A nanobody against Helicobacter pylori triose-phosphate isomerase

The surface this nanobody covers on Helicobacter pylori triose-phosphate isomerase combines a helix bearing both greasy and polar side chains with neighbouring strands and loops rich in aromatic residues and leucines. All structures and effects described here come from computation and have not been checked by experiment.

Target sequence: MTKIAMANFKSAMPIFKSHAYLKELEKTLKPQHFDRVFVFPDFLGLLPNAFLHFTLGAQNAYPKDCGAFTGEITSKHLEELKIHTLLIGHSERRALLKESPSFLKEKFDFFKGKNFKIVYCIGEDLTTREKGFKAVKEFLNEQLENIDLNYSNLIVAYEPIWAIGTKKKRVFRRYLPHAWFFKTNLKSKNALIVWGEREYAKR

Starting nanobody sequence: EVQLVESGGGLVQTGGSLRLSCTASGSTDNIMLMGWYRQVPGTQYELVAGIILGRIKIYEDSVKGRFTISRDNAKNTLYLQMNSLKPEDTGMYYCAGRLFDTGEYSWGQGTQVTVSS

The predicted pose of the binder on its target:
Amino acid sequence: MTKIAMANFKSAMPIFKSHAYLKELEKTLKPQHFDRVFVFPDFLGLLPNAFLHFTLGAQNAYPKDCGAFTGEITSKHLEELKIHTLLIGHSERRALLKESPSFLKEKFDFFKGKNFKIVYCIGEDLTTREKGFKAVKEFLNEQLENIDLNYSNLIVAYEPIWAIGTKKKRVFRRYLPHAWFFKTNLKSKNALIVWGEREYAKR
Amino acid sequence: EVQLVESGGGLVQTGGSLRLSCTASGSTDNIMLMGWYRQVPGTQYELVAGIILGRIKIYEDSVKGRFTISRDNAKNTLYLQMNSLKPEDTGMYYCAGRLFDTGEYSWGQGTQVTVSS
């Protein structure tokens, strides 16, 4: 069973604290804890990707190489930083930034064409969960409908509403704020589905 | 609570075929992934084939084109059609379901598949 750790910093880390954090994490993270570790600082919290013990990814990018897209981060910026891993479809972007299914498909197809590793996020809202697991399955299938599930660099991340966090790896808890930990039952390189286990502040 | 009952294992010659069946009962709507696992030498289990969210089929690379997974939703039964069997396919095959509410697995008892040369 493959063990994957992912840490999404969201917009919670000061810029230089993020930089110092990444450098310290490289020194302290031991490979035997997880098979793969991904870290997603906000764009200003990124460094050039020269790390051996984890993979840097971007929380978002606009689906263009470059151009007249004031304020947007593009593939050319990420490639200059040696970053080839991207989150697409995070629940906060769907809910707060109103990213539509068609826009998420545009992002997916563009970054697939750039051979990026894509972490595609799925998850139901509370209203859907209250309707039962049949409704949850339909909701999740709709989120996946327009995505090439055969893409070899695809990870699908499921973030359930009532995920029970664990006190796994005290070192990771101190160094991976807002982290969630994944276990996967797949050895396949394709369409890897990971189950999100969130850490709660209180148990 | 989910219960899984397997059947269909047995002894077959190289190049032969078997069909495994797994019937789920109980809170079956709680199953996110339903699949077949085989034990790799040592302590690991590997997913051989699975159905995610009732429709997305996945296969281990070594079985693609030889094995076909299917599901009868009315009977809550998962099938694994295994064709062109090889000696390296020999092992204990388990039906498993990963549950939405806990993220934990419910396992069947296992069924032995033996492929003779």

Numbering runs sequentially along each chain, without an antibody scheme. At the outset, the binder's F100 in CDR3 lies against target F133, V136, K137, L140, Y158 and W195, while L53 in CDR2 meets the same helix at K137, L140 and N141. Each step mutates the working design, the best so far, which is initially this starting nanobody.

The first step is N30S/I31V in CDR1, where N30 rests on target F133 and I31 has a backbone hydrogen bond with target K137. The pair is predicted to diminish binding and is dropped. Both contacts survive, and the binder's I56 even gains one with target L144, so the contacts do not explain the loss.

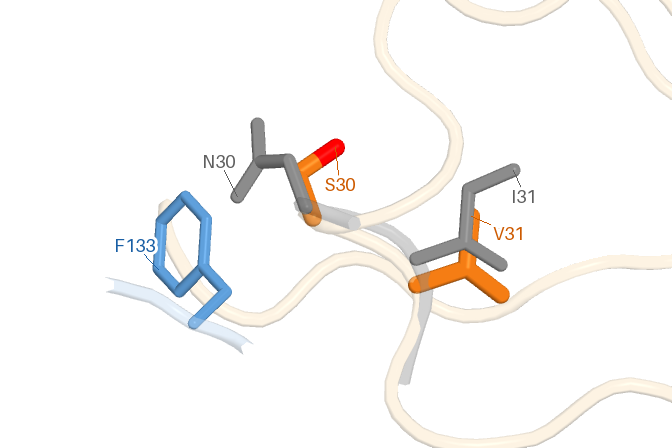
N30S/I31V near target F133, with old side chains gray, new ones orange and target residues blue, as in all the close-ups. Dashes in these pictures mark polar contacts in a single prediction; a bond that most other predictions lack is treated as absent in the text.

Y59F/D101E alters a CDR2 tyrosine with no steady target contact and a CDR3 aspartate that has a backbone hydrogen bond with target W162. Predicted binding is essentially unchanged, and the working design stays. F59 remains out of contact, while E101 trades the hydrogen bond for packing on target F133, possibly an even exchange.

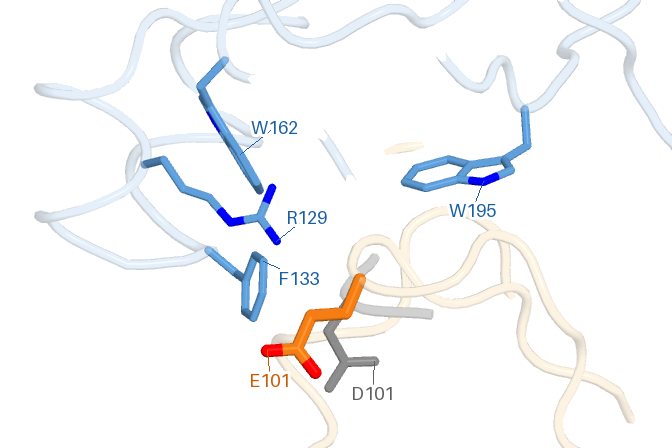
D101E with target R129, F133, W162 and W195.

In D29L/R55Q, the original D29 has a backbone hydrogen bond with target K137, and R55 lies against target N141. Together the mutations are predicted to diminish binding sharply, and they are discarded. The variant has no reliable modelled placement. Losing an acid beside a lysine-bearing helix may matter, but either mutation could be responsible.

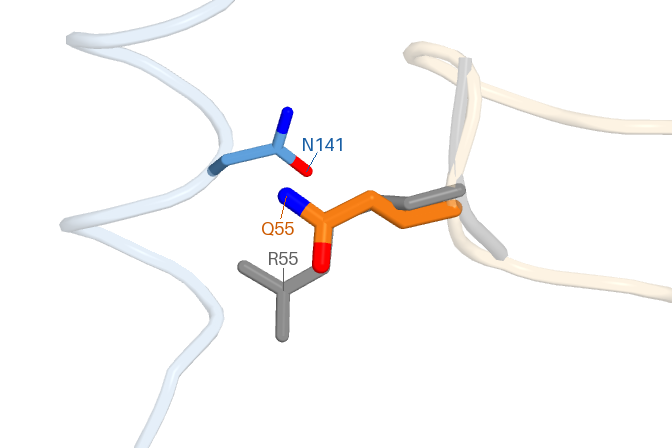
R55Q beside target N141, with the variant laid onto the earlier design's pose.

R98L/G103L changes CDR3. R98 hydrogen-bonds to the backbone of target K183 and leans on W195, which the binder's G103 only grazes. This pair is predicted to boost binding and enters the working design. L98 brushes target W195, and L103 lightly touches Y158, P160, A163, W195 and G196, although the binder's M32 loses its packing on W195. Leucines plausibly suit this largely nonpolar patch better than a charge and a bare backbone, but their contributions cannot be separated.

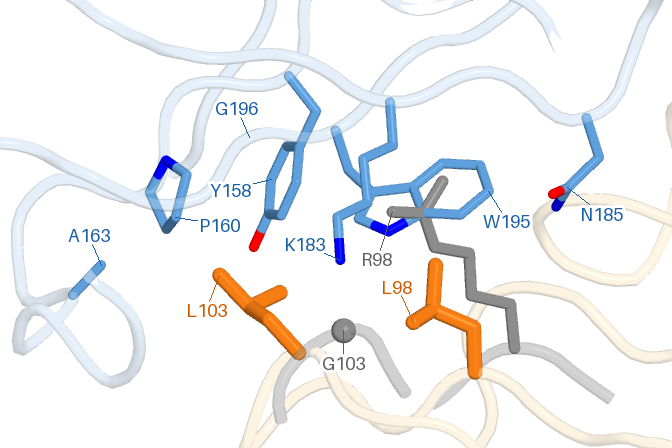
R98L/G103L with target Y158, P160, A163, K183, N185, W195 and G196.

Next comes I56T/I58L in CDR2, where I56 sits against target L149 and I58 now sits against L192. The mutations are predicted to boost binding, and both are carried forward. The binder shifts, bringing T56 and L58 together on target L149 and costing its Y105 a hydrogen bond to target N185. The smaller threonine and differently branched leucine may let the loop settle more comfortably as a pair.

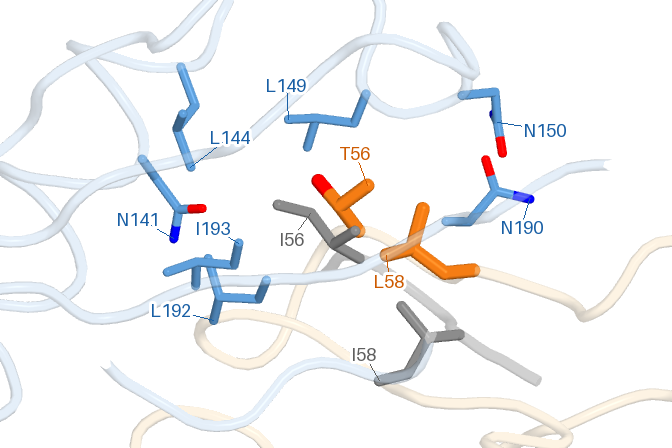
I56T/I58L with target N141, L144, L149, N150, N190, L192 and I193.

L33P/L58F replaces L33, which has no steady target contact, and L58, which rests on target L149. A steep drop in binding is predicted, so both leucines stay. No convincing arrangement of the complex emerges. Proline removes a backbone hydrogen-bond donor and could distort the end of CDR1, while phenylalanine could crowd the interface.

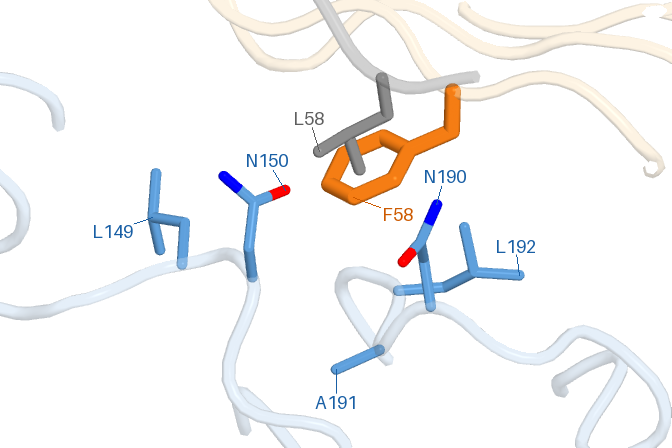
L58F with target L149, N150, N190, A191 and L192.

I52F enlarges a CDR2 residue that by now only skims target N141 and L149. It is predicted to boost binding and joins the working design. F52 packs against target L144, F181 and F182 as the binder shifts, and the backbone hydrogen bond between its I31 and target K137 is lost. Because this mutation stands alone, the gain belongs to it: the ring probably fills hydrophobic space that isoleucine could not reach.

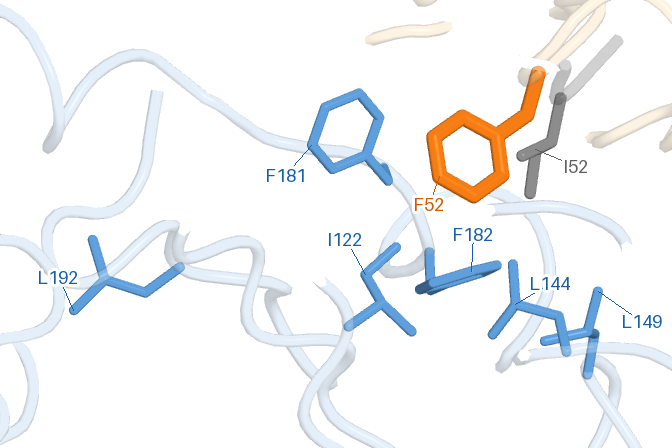
I52F with target I122, L144, L149, F181, F182 and L192.

Before L33K/Y105I, L33 lightly touches target F181, while Y105 lies on target M1 and hydrogen-bonds to the backbone of W180. The combination is predicted to diminish binding and is set aside. In a shifted pose, K33 has no steady partner and I105 merely grazes target N185. The binder's I31 regains its hydrogen bond and its D61 forms a salt bridge with target K189, but these apparently do not repay the loss. Isoleucine offers neither tyrosine's ring nor its hydroxyl.

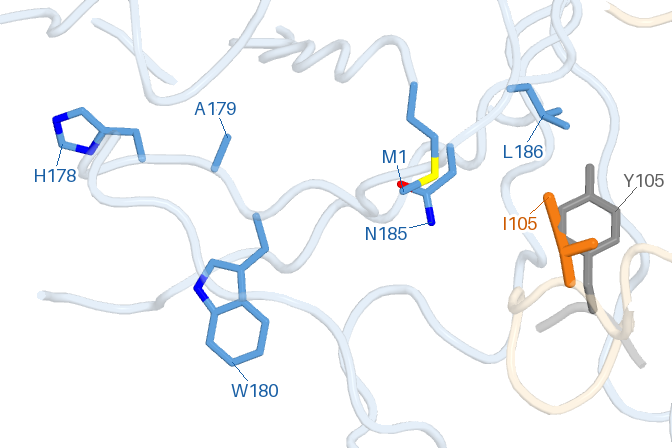
Y105I with target M1, H178, A179, W180, N185 and L186.

D29E/L53Y involves the contacts along the target helix. D29 lies against K134 and has a backbone hydrogen bond with K137; L53 packs on K137, L140 and N141, with a backbone hydrogen bond to N141. The pair is predicted to diminish binding greatly and is not kept. The binder adopts a different pose, with E29 just reaching target F133 and Y53 lying on F133, V136, K137 and L140. The binder's F100 covers that patch in the working design, suggesting that tyrosine fits poorly in leucine's place, though E29 may share the blame.

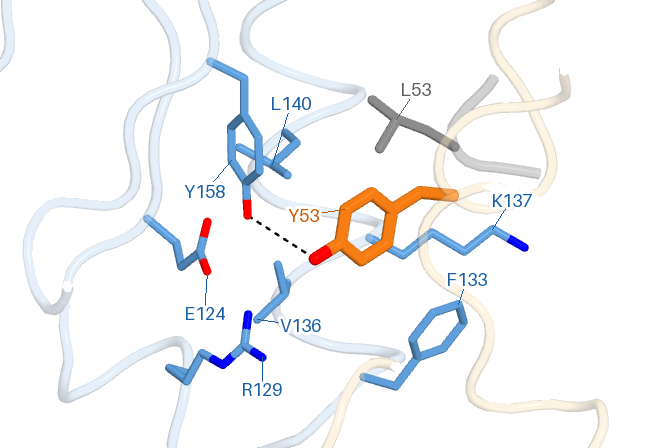
L53Y with target E124, R129, F133, V136, K137, L140 and Y158.

With Y59A/L98W, the residues replaced are Y59, in faint contact with target N185, and L98, now packed against target F181. Weaker binding is predicted, and the working design stands. The binder docks differently, with A59 skimming target N190 and W98 lying on Y158, I193 and W195. Tryptophan finds hydrophobic partners, but its bulk may be incompatible with the previous fit.

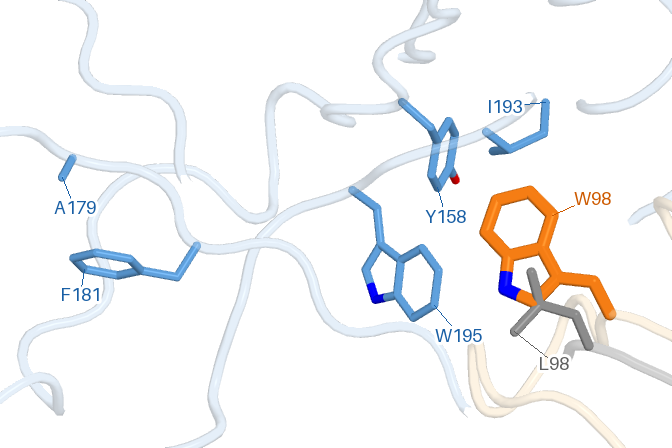
L98W with target Y158, A179, F181, I193 and W195.

L53P changes only the leucine that packs on target K137, L140 and N141 and has a backbone hydrogen bond with N141. It is predicted to diminish binding severely, so leucine is retained. The complex can no longer be modelled with confidence. Proline shortens the side chain's reach and constrains the backbone, and together with the tyrosine variant this suggests that the site depends on leucine's particular shape.

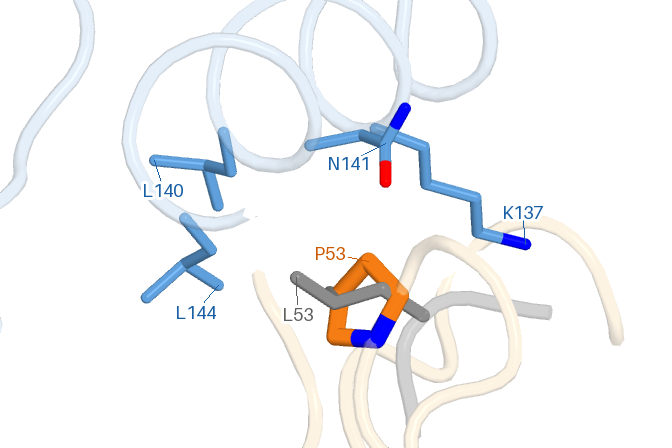
L53P with target K137, L140, N141 and L144.

N30D/L33A returns to CDR1, where N30 rests on target F133 and L33 brushes F181. These mutations are predicted to diminish binding and are left behind. D30 keeps its contact, while A33 has no steady one. The pose shifts, restoring the binder's I31 hydrogen bond and bringing its F52 against target V156. Every replacement of L33 so far accompanies a loss, so it may support the binding loops, although none has been tested alone.

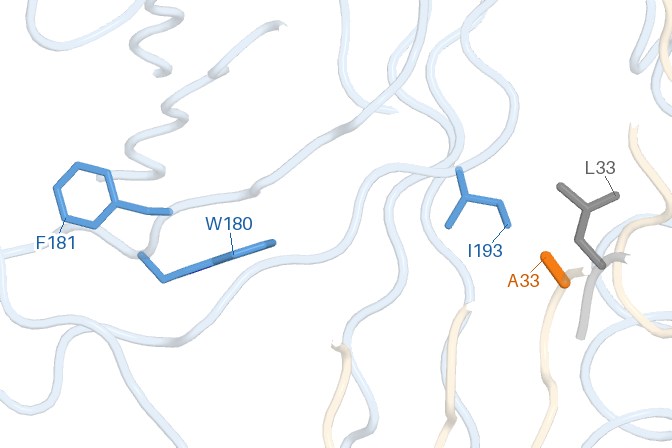
L33A with target W180, F181 and I193.

In I31Q/L98W, the outgoing I31 only just touches target K137, and L98 sits on F181. Predicted binding falls, and neither mutation is adopted. The binder shifts, leaving Q31 without a steady partner and W98 against target W195. Both tryptophan variants give up the packing on F181, which supports, without proving, a preference for the smaller leucine.

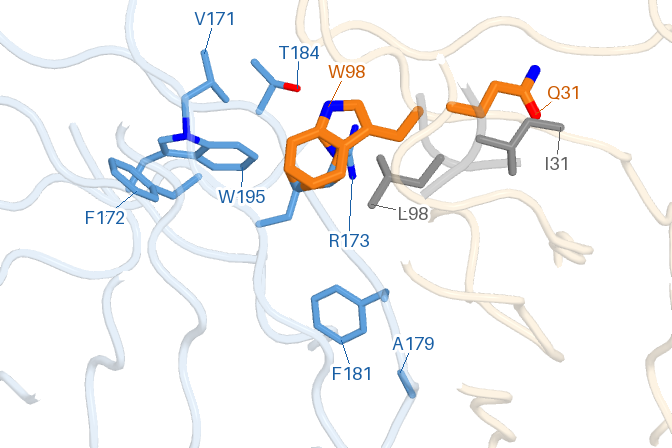
I31Q/L98W with target V171, F172, R173, A179, F181, T184 and W195.

D29M replaces the aspartate that lies against target K134 and has a backbone hydrogen bond with K137. On its own it is predicted to diminish binding, so D29 stays. M29 preserves both contacts, and a shift adds backbone hydrogen bonds between the binder's K57 and Y59 and target N150, as well as packing of L58 on target L149. The missing negative charge near the lysines is a plausible cause. Charge may not be enough, however, since the variant carrying the longer glutamate also fares poorly.

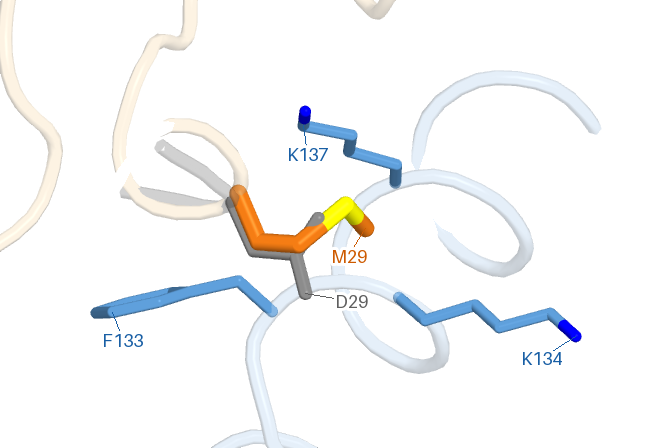
D29M with target F133, K134 and K137.

D29L/I31Q alters that same aspartate, at target K134 and K137, along with the isoleucine that skims K137. The pair is predicted to diminish binding markedly and is discarded. No dependable pose is found, just as with the earlier D29L variant. This again suggests that a nonpolar side chain is a poor match for the lysines, though each leucine variant carries a second mutation.

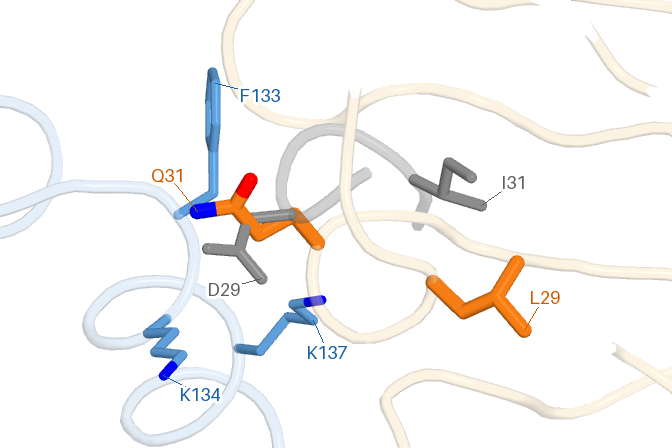
D29L/I31Q with target F133, K134 and K137, the variant laid onto the earlier design's pose.

R55H/T102F replaces R55, which lies against target N141, and T102, which has no steady target contact. The change is predicted to diminish binding, leaving the working design as it is. H55 only grazes N141, and F102 finds no lasting partner. A shift restores the binder's I31 hydrogen bond, brings its Y37 onto target N185 and gives its D101 a salt bridge with target R129. These gains may be outweighed by the loss of arginine's reach or by an unpartnered hydrophobic ring.

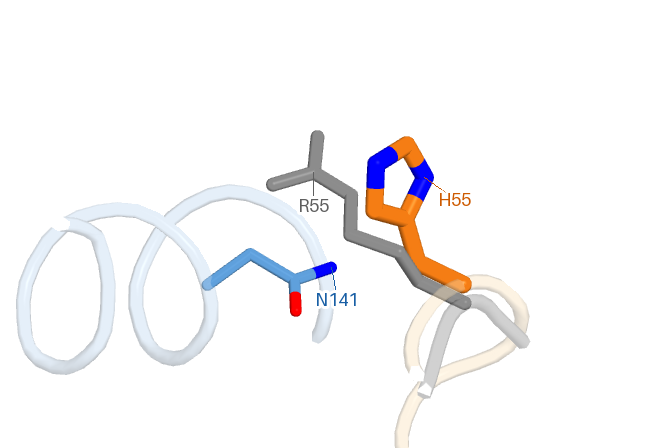
R55H beside target N141.

The best design overall carries I52F/I56T/I58L/R98L/G103L. It is predicted to bind far better than the starting nanobody, and its interface is modelled with confidence.

Final nanobody sequence: EVQLVESGGGLVQTGGSLRLSCTASGSTDNIMLMGWYRQVPGTQYELVAGIFLGRTKLYEDSVKGRFTISRDNAKNTLYLQMNSLKPEDTGMYYCAGLLFDTLEYSWGQGTQVTVSS

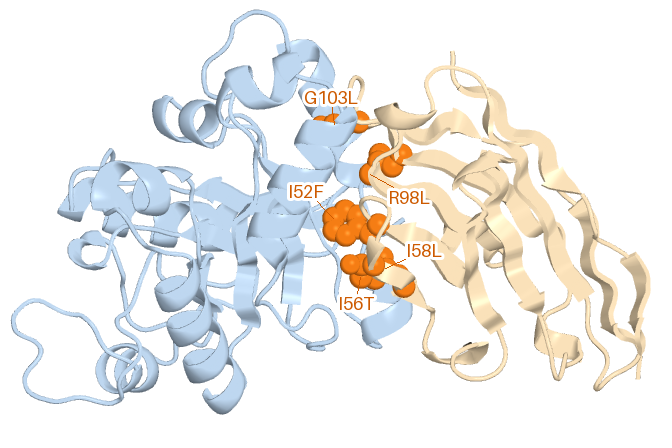
The final complex, with the target pale blue, the binder pale orange and side chains that differ from the start as orange spheres.

The predictions favor a binder that covers this target's hydrophobic surface with well-fitted nonpolar side chains. An aromatic ring at binder position 52, against target L144, F181 and F182, is the one gain traced to a single mutation. Leucines suit position 98, on target F181, and position 103, among Y158, F172, L176 and W195. The binder's T56 and L58 are favored as a pair, ending on target L149 and F182 respectively, while its Y105 supplies packing on target M1 and a hydrogen bond to the W180 backbone.

Along the target helix, the predictions favor leucine at binder position 53 and a short acid at 29, near target K134 and K137. N30, R55 and the never-mutated F100 complete the binder's contact there. Proline at 53 and methionine at 29 are disfavored in their own right, and paired mutations also argue against tyrosine at 53, tryptophan at 98 and replacing L33. Extra hydrogen bonds or salt bridges elsewhere do not rescue predicted binding in the variants that disturb these positions.